# Antibody substitutions against riboflavin kinase

The target is riboflavin kinase from Thermoprotei: MRILLKARYIKGFDKARYFMRLEPYKNIFRQYLGKDPFEGTFNIKVQNISYKDLVNKCKNTMTIPDFHYNGRILGGLYIWRGEMKDLGEILVIRPFRSSHEEDVLEIVSDKIISKSLDVKPGDLIELYIDC

The starting antibody Fv, numbered sequentially along each chain: VH: QVQLQQWGAGLLKPSETLSLTCAVYGVSFRYKFWYWIRQPPGKGLEWIGEINHSGNTFYNPSLKSRVTISVDTSKNQFSLKLSSVTAADTAVYYCARAVIDNKKPFSRAVDIWGQGTMVTVSS VL: DIQMTQSPSSLSASVGDRVTITCRASQSVVFGLNWYQQKPGKAPKLLIYAADNLESGVPSRFSGSGSGTDFTLTISSLQPEDFATYYCQQAFKPPRTFGQGTKLEIK

The predicted pose of the binder on its target:
């Protein structure tokens, strides 16, 4: 089932860029996208829904548990396949260890989304997810 | 029931182009990854490459200059072309489906294999 | 590239034996360590996915374990139909690579 999410673009934290450079996360996203992800995420604040609502509602929620890599335990995440108009296929993620409010999600793409869509923080964003 | 059926010419001369097609039955082609894998007689398995429904590919670097994998979503088919074949390309070629477990860590395990096509490159 | 090295290359065993096959990766593999069984003239068959998950329809005498770079396939009590070649495979990152195989023969 495909659902429409309405959201606002918000500025993220630079520490998410380090996360996206770690090989295991990059490989996880590459496996879903079929191409190399940009080393950064695009943060959105979704209207009227939390990540917990999506996990409970969407049967196609993909869950990556916490895992060991090179002597460390790295945090897991929820993943949804999605699509944005004029951008194509994306991933929507919620890391387990995110410090953001429950209505904040991150988008992973092979493209720099803000440049590709010519959007700034505060702008309205629409996306579909495979629920 | 998901099934993969493959076909193509099984005898080639050196320098020709190998061309194989795989048809997918019983499942949507979307949101899956589709592999080509080969096995020379008496030898191990070699991943050739993969494609998804959007046409995104990854190829084995050892074959990258000679390999093309394509998708035709209207026919639920994907194909392999391997140019400039030599005797070293003699193998059984398999098309295959790689899956993602929604409830467990992603494995990309190959759960469905085509029947295999023996391709012989003559001397 | 991630290289997969299986040990042993071949193995002779008797029905009822416990058999252990190991697979070593040249780099850490996360989530994408899979095991396959292949009989002569047949396509491979998935046994274990994501290191330790048994594929549907595979007998419970098969099990997988390991993480990081070291992985093990175990057959707890060998049966006549288990004589085959076994392959590990990493699908963590491209190129997806297989081990060289372990031929399991009857003693």

Every structure here is a computed model of the binder with its target, so each outcome is a prediction rather than a measurement.

## Step 1: H:Asn52 to Gly

What happens when H:Asn52 in CDR-H2 loses its side chain? (H: and L: mark the binder's heavy and light chains; target residues have no prefix.)

Result: Predicted affinity decreases sharply, and the starting design remains the baseline. The asparagine only grazes Leu33 and Gly34, yet the glycine variant cannot be placed reliably. Glycine's flexibility may unsettle the loop.

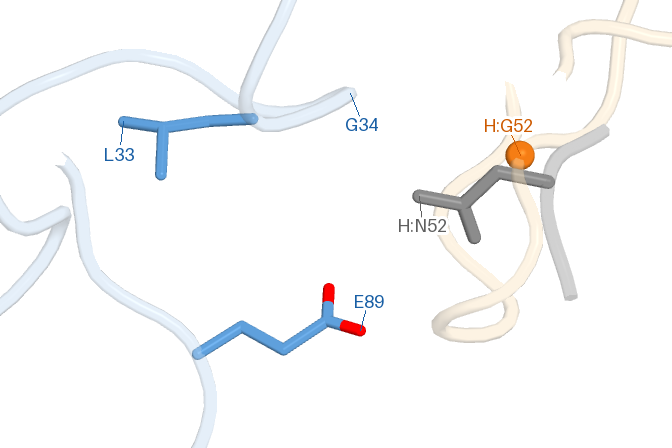
H:Asn52 to Gly, overlaid on the earlier pose, with the old side chain gray, the new residue orange, and target Leu33, Gly34 and Glu89 blue. In every panel, a dashed line is a polar contact in that particular model; some don't hold up in repeat predictions, and the text doesn't count them.

## Step 2: H:Phe33 to Tyr, H:Pro105 to Leu, H:Phe106 to Glu

How does the complex respond to changing CDR-H1 and CDR-H3 together?

Result: The combination is predicted to destabilize it greatly and is dropped. Originally both phenylalanines lie against Gln31 and Tyr32, H:Phe106 also meets Ile64, and H:Pro105 skims Thr63. The variant has no dependable pose. Burying a glutamate could be costly, but no single substitution can be blamed.

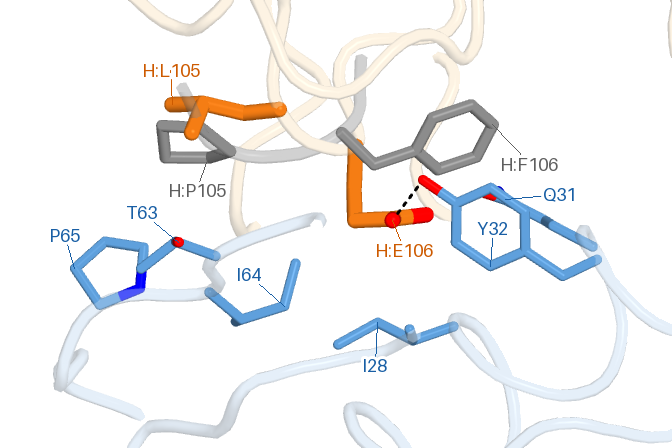
H:Phe106 to Glu and H:Pro105 to Leu, with target Ile28, Gln31, Tyr32, Thr63, Ile64 and Pro65.

## Step 3: L:Val30 to Trp

What does a large aromatic ring do at this CDR-L1 position?

Result: The variant is predicted to bind worse, so valine stays. Valine rests against Phe67, whereas tryptophan leaves the binding geometry uncertain, perhaps because it is too bulky for the space.

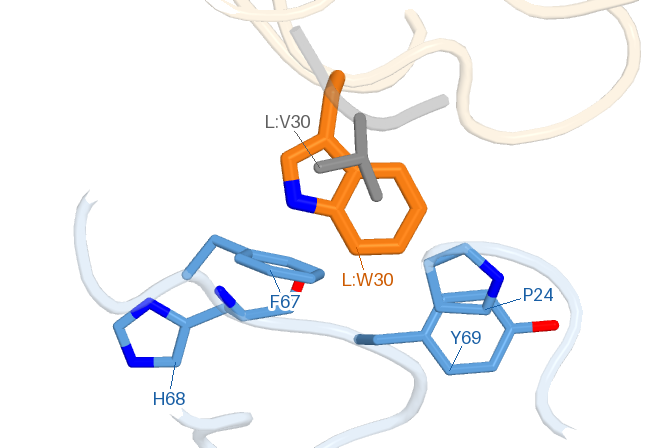
L:Val30 to Trp, with target Pro24, Phe67, His68 and Tyr69.

## Step 4: L:Val30 to Ile

And what about isoleucine in the same place?

Result: Predicted affinity increases, making this the baseline. Isoleucine keeps the Phe67 contact and also reaches Tyr69. One extra carbon plausibly fills a hydrophobic space too small for tryptophan. Elsewhere, H:Phe33 trades Gln31 for Gly34, and the hydrogen bond to the Leu33 backbone passes from H:Asn56 to H:Asn52.

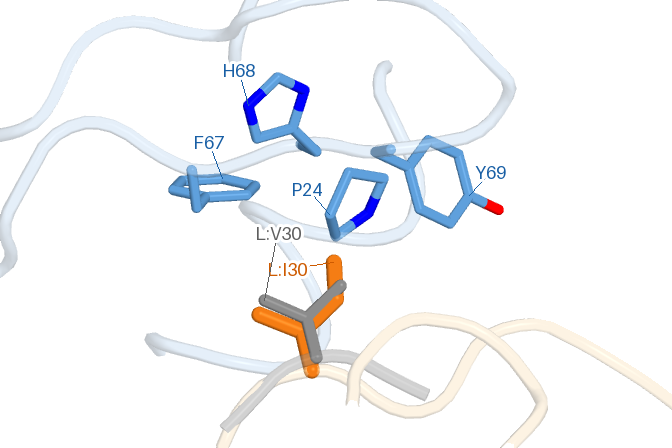
L:Val30 to Ile, with target Pro24, Phe67, His68 and Tyr69.

## Step 5: H:Phe33 to Thr

What follows when a small polar residue replaces this CDR-H1 ring?

Result: The substitution is predicted to destabilize the complex severely and is discarded. Phenylalanine covers Gly34, while threonine finds no lasting partner, and the bond from H:Asn52 to Leu33 disappears. Lying flat against a glycine's exposed backbone probably takes a ring's reach.

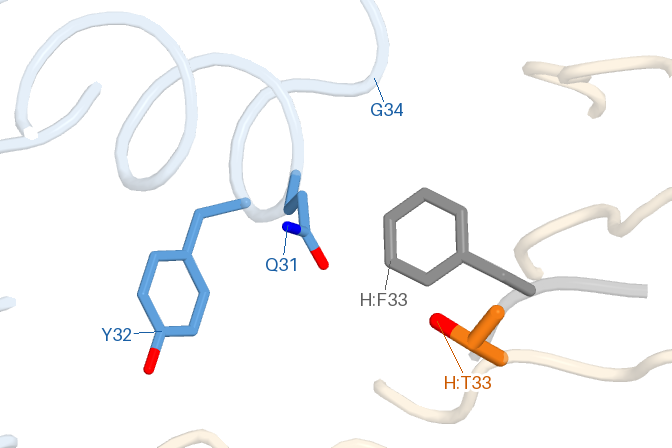
H:Phe33 to Thr, with target Gln31, Tyr32 and Gly34.

## Step 6: H:Ile100 to Ser

How does a hydroxyl compare with a branched hydrocarbon in CDR-H3?

Result: Serine is predicted to bind worse, and isoleucine remains. Isoleucine sits against Gln31 and Tyr32 while its backbone hydrogen-bonds to Arg81. Serine exchanges these for a hydrogen bond to Tyr32, which apparently cannot repay the lost packing.

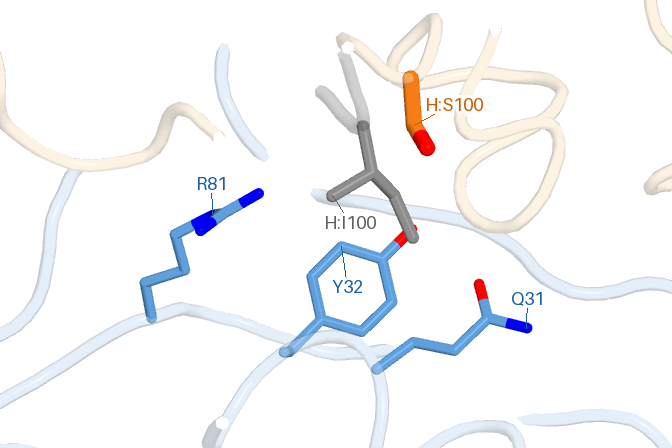
H:Ile100 to Ser, with target Gln31, Tyr32 and Arg81.

## Step 7: L:Ser28 to Arg

What does a long, positively charged side chain do here in CDR-L1?

Result: Predicted affinity decreases, so the baseline stands. Serine touches Tyr69 and hydrogen-bonds to Asn70. Arginine merely brushes His68, and L:Ile30 loses Tyr69 too. This target loop seems to suit a short neighbor.

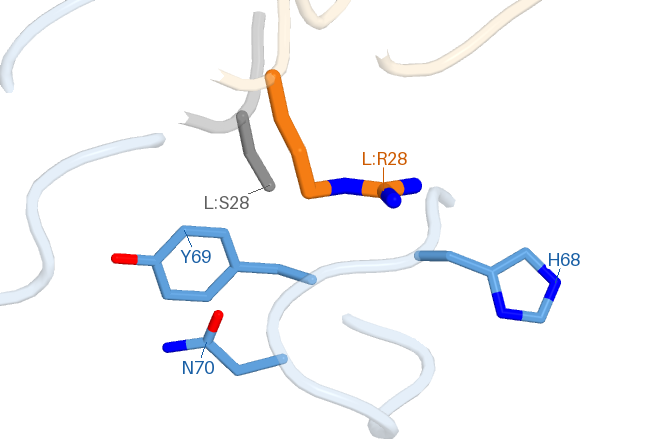
L:Ser28 to Arg, with target His68, Tyr69 and Asn70.

## Step 8: H:Asn56 to Leu

What if this CDR-H2 amide becomes a hydrocarbon of similar size?

Result: The variant is predicted to bind far worse and is set aside. Asparagine lies alongside Lys35; with leucine, no trustworthy pose emerges. Polarity may matter here, since leucine cannot hydrogen-bond to nearby backbone or water through its side chain.

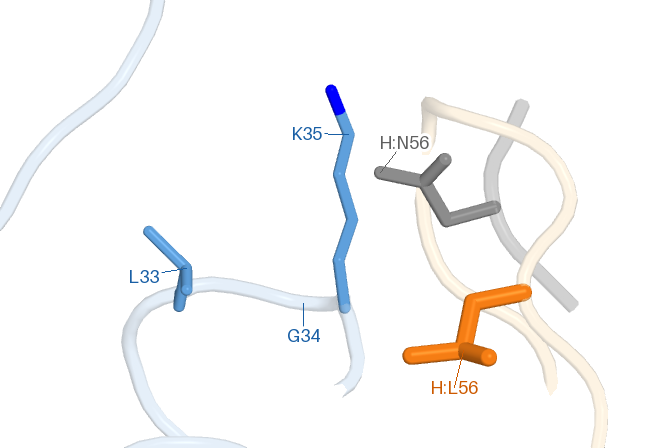
H:Asn56 to Leu, with target Leu33, Gly34 and Lys35.

## Step 9: L:Ala91 to Thr

How does a branched, polar residue fare at this CDR-L3 position?

Result: Predicted affinity is essentially unchanged, and alanine is retained. Its backbone hydrogen bond to Gln31 fades to a glancing contact with threonine. The heavy chain gains contacts with Met62 and Pro65 but loses others with Leu33, Gly34 and Ile64, possibly an even trade.

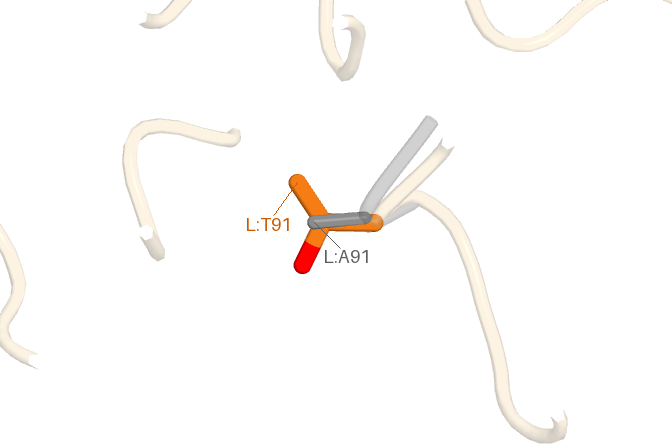
L:Ala91 to Thr, with no target residue near enough to draw.

## Step 10: L:Phe31 to Leu

What comes of exchanging this CDR-L1 aromatic for an aliphatic residue?

Result: The variant is predicted to bind about equally well, and the baseline stays. Phenylalanine meets Pro65 and Phe67, while leucine holds no consistent contact. H:Pro105 and H:Phe106 take up those partners, which may compensate, although some other contacts lapse.

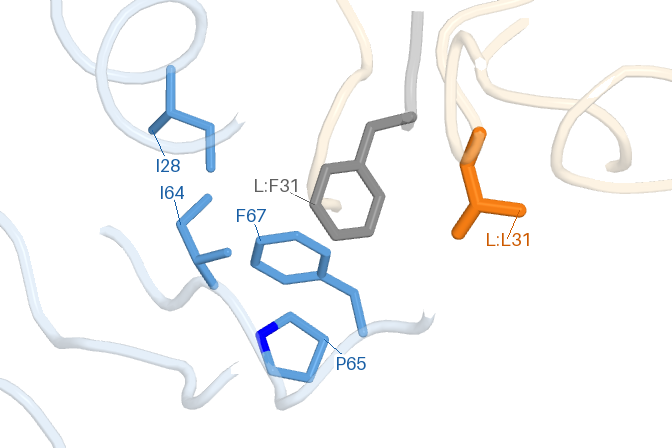
L:Phe31 to Leu, with target Ile28, Ile64, Pro65 and Phe67.

## Step 11: H:Ser54 to Asn

What changes when this CDR-H2 hydroxyl becomes an amide?

Result: The substitution is predicted to stabilize the complex and joins the baseline. Serine has no regular partner, but asparagine hydrogen-bonds to Glu89, presumably because its longer side chain brings a donor to the carboxylate. H:Asn56 also regains Leu33 and Gly34, and the L:Phe92 backbone bonds to Gln31.

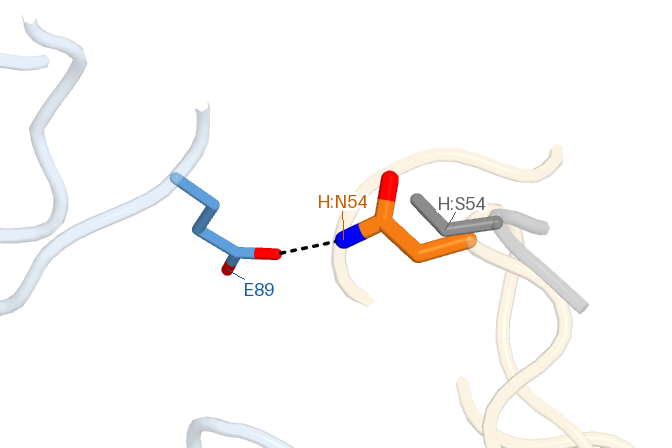
H:Ser54 to Asn, with target Glu89.

## Step 12: L:Lys93 to Gly

What is the effect of removing this charged side chain from CDR-L3?

Result: Predicted affinity holds roughly level, so the baseline is unchanged. Lysine forms a salt bridge with Glu23 and leans on Asn27; glycine only skims Asn27. Exposed salt bridges often contribute little, and new packing by H:Phe106 on Pro24 and L:Phe92 on Glu23 may offset losses here and elsewhere.

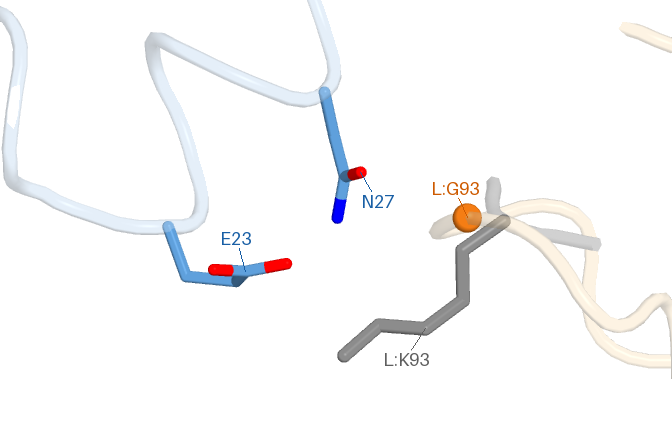
L:Lys93 to Gly, with target Glu23 and Asn27.

## Step 13: H:Val99 to Ile

What does one extra carbon do at this CDR-H3 position?

Result: It is predicted to destabilize the complex, and valine stays. Neither residue engages the target consistently, so direct contacts offer no explanation. Hydrogen bonds from H:Asn52 to Leu33 and H:Ile100 to Arg81 vanish while H:Asn102 gains one to Asn60, suggesting altered loop shape.

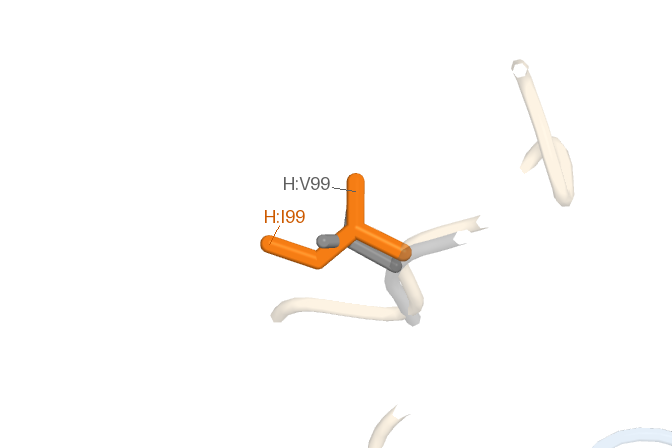
H:Val99 to Ile, with no target residue within drawing range.

## Step 14: H:Tyr31 to Leu

How does leucine compare with tyrosine in CDR-H1?

Result: Predicted affinity decreases, and tyrosine is kept. It spans Arg81 and Asp130, whereas leucine reaches only Arg81, and the salt bridge between H:Arg30 and Glu83 is lost. A long ring with a polar tip likely fits this charged patch better.

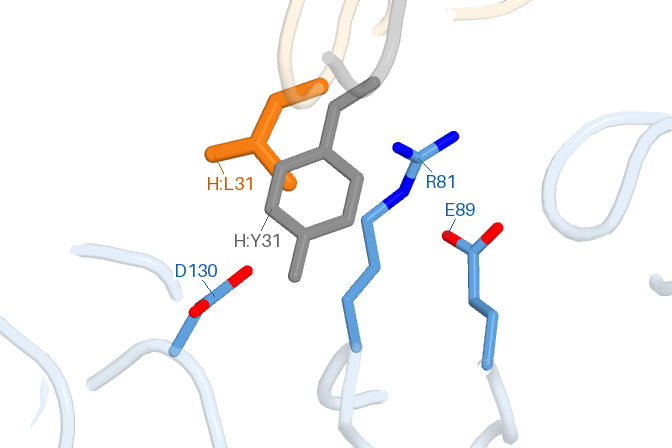
H:Tyr31 to Leu, with target Arg81, Glu89 and Asp130.

## Step 15: H:Arg108 to Leu, L:Lys93 to Gly, L:Arg96 to Tyr

What happens when CDR-H3 and CDR-L3 shed these positive charges together?

Result: The combination is predicted to bind better and becomes the baseline. H:Leu108 still touches Gln31 but lacks arginine's hydrogen bond to its backbone. L:Tyr96 hydrogen-bonds to Gln31 as its predecessor does, and L:Gly93 gives up the Glu23 salt bridge.

The pose shifts: H:Glu50 pairs with target Arg30, H:Asn52 moves its bond from the Leu33 backbone to that of Gly34, and the H:Asp101 backbone bonds to Tyr32, while contacts with Glu83 and Asp130 lapse. Less positive charge may ease the approach to target Arg30. The glycine alone is neutral in step 12, but the gain cannot be assigned to any one substitution.

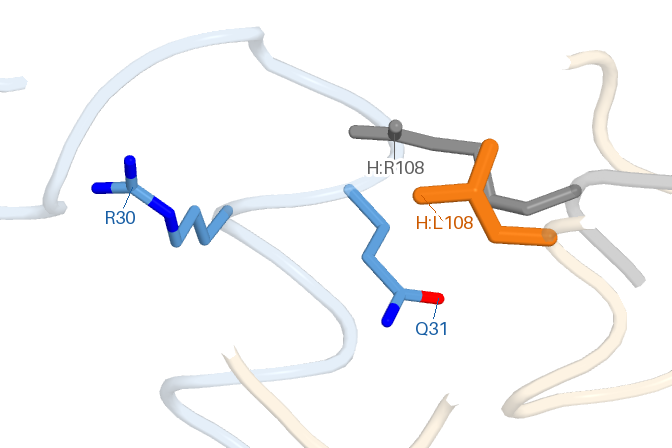
H:Arg108 to Leu, with target Arg30 and Gln31.

## Step 16: H:Leu108 to Lys

How does lysine fare at this same CDR-H3 position?

Result: Predicted affinity decreases, so leucine remains. Its packing against Gln31 dwindles to a faint touch with lysine. H:Phe58 gains contacts, but the H:Glu50 salt bridge and the H:Asn52 bond to Gly34 disappear. A neutral side chain seems preferable here.

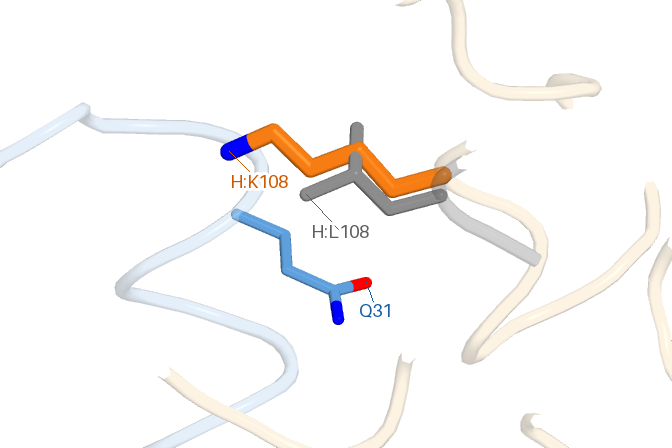
H:Leu108 to Lys, with target Gln31.

## Step 17: H:His53 to Tyr

What follows from swapping one polar ring for another in CDR-H2?

Result: The variant is predicted to bind worse, and histidine stays. Histidine hydrogen-bonds to Glu89, while tyrosine makes no persistent contact, probably because its donor sits too far out to meet the carboxylate.

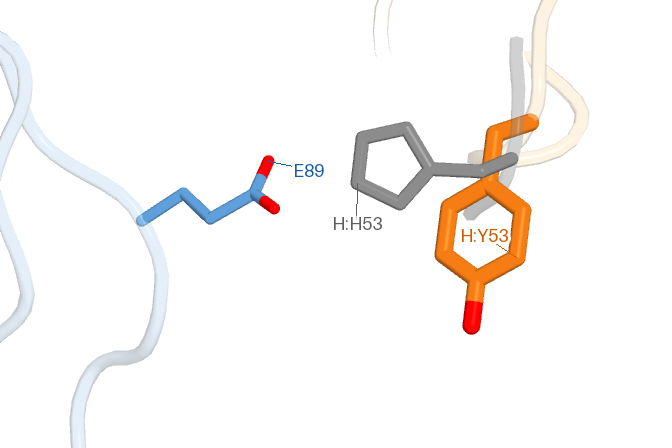
H:His53 to Tyr, with target Glu89.

## What does this target want from a binder?

The best design comes from step 15 and is predicted to bind far better than the start, with a confidently modeled interface. It carries L:Val30 to Ile, H:Ser54 to Asn, H:Arg108 to Leu, L:Lys93 to Gly and L:Arg96 to Tyr.

Its sequence: VH: QVQLQQWGAGLLKPSETLSLTCAVYGVSFRYKFWYWIRQPPGKGLEWIGEINHNGNTFYNPSLKSRVTISVDTSKNQFSLKLSSVTAADTAVYYCARAVIDNKKPFSLAVDIWGQGTMVTVSS VL: DIQMTQSPSSLSASVGDRVTITCRASQSVIFGLNWYQQKPGKAPKLLIYAADNLESGVPSRFSGSGSGTDFTLTISSLQPEDFATYYCQQAFGPPYTFGQGTKLEIK

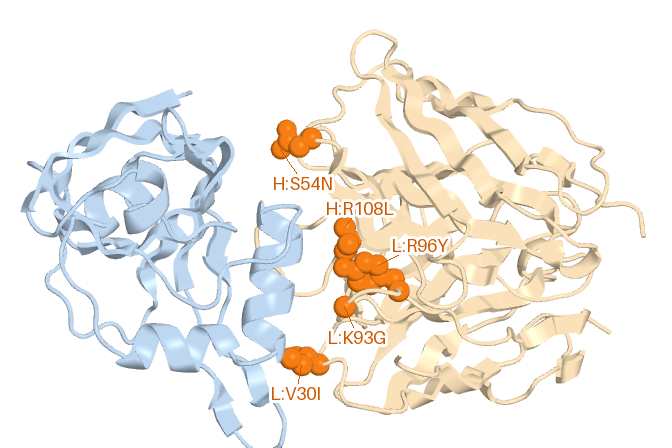
The whole final complex, with the target pale blue, the binder pale orange and side chains that differ from the start as orange spheres.

Around the target's helical Gln31 and Tyr32 and the adjoining Gly34, the predictions favor hydrophobic cover: a ring at H:33 and aliphatic side chains at H:100 and H:108. Polar residues surround this core, with asparagines at H:52 and H:56, H:Glu50 facing target Arg30, and L:Tyr96 bonding to Gln31.

On one flank, they favor well-placed donors for Glu89, namely histidine at H:53 and asparagine at H:54, along with tyrosine at H:31 beside Arg81. On the other, Phe67 and Tyr69 suit a medium-sized hydrophobe at L:30 and a small polar residue at L:28. Positions L:31, L:91 and L:93 tolerate the substitutions tried.

The predictions argue against shrinking the hydrophobic core, removing the CDR-H2 amides, oversized residues at L:28, L:30, H:53 or H:99, and lysine at H:108.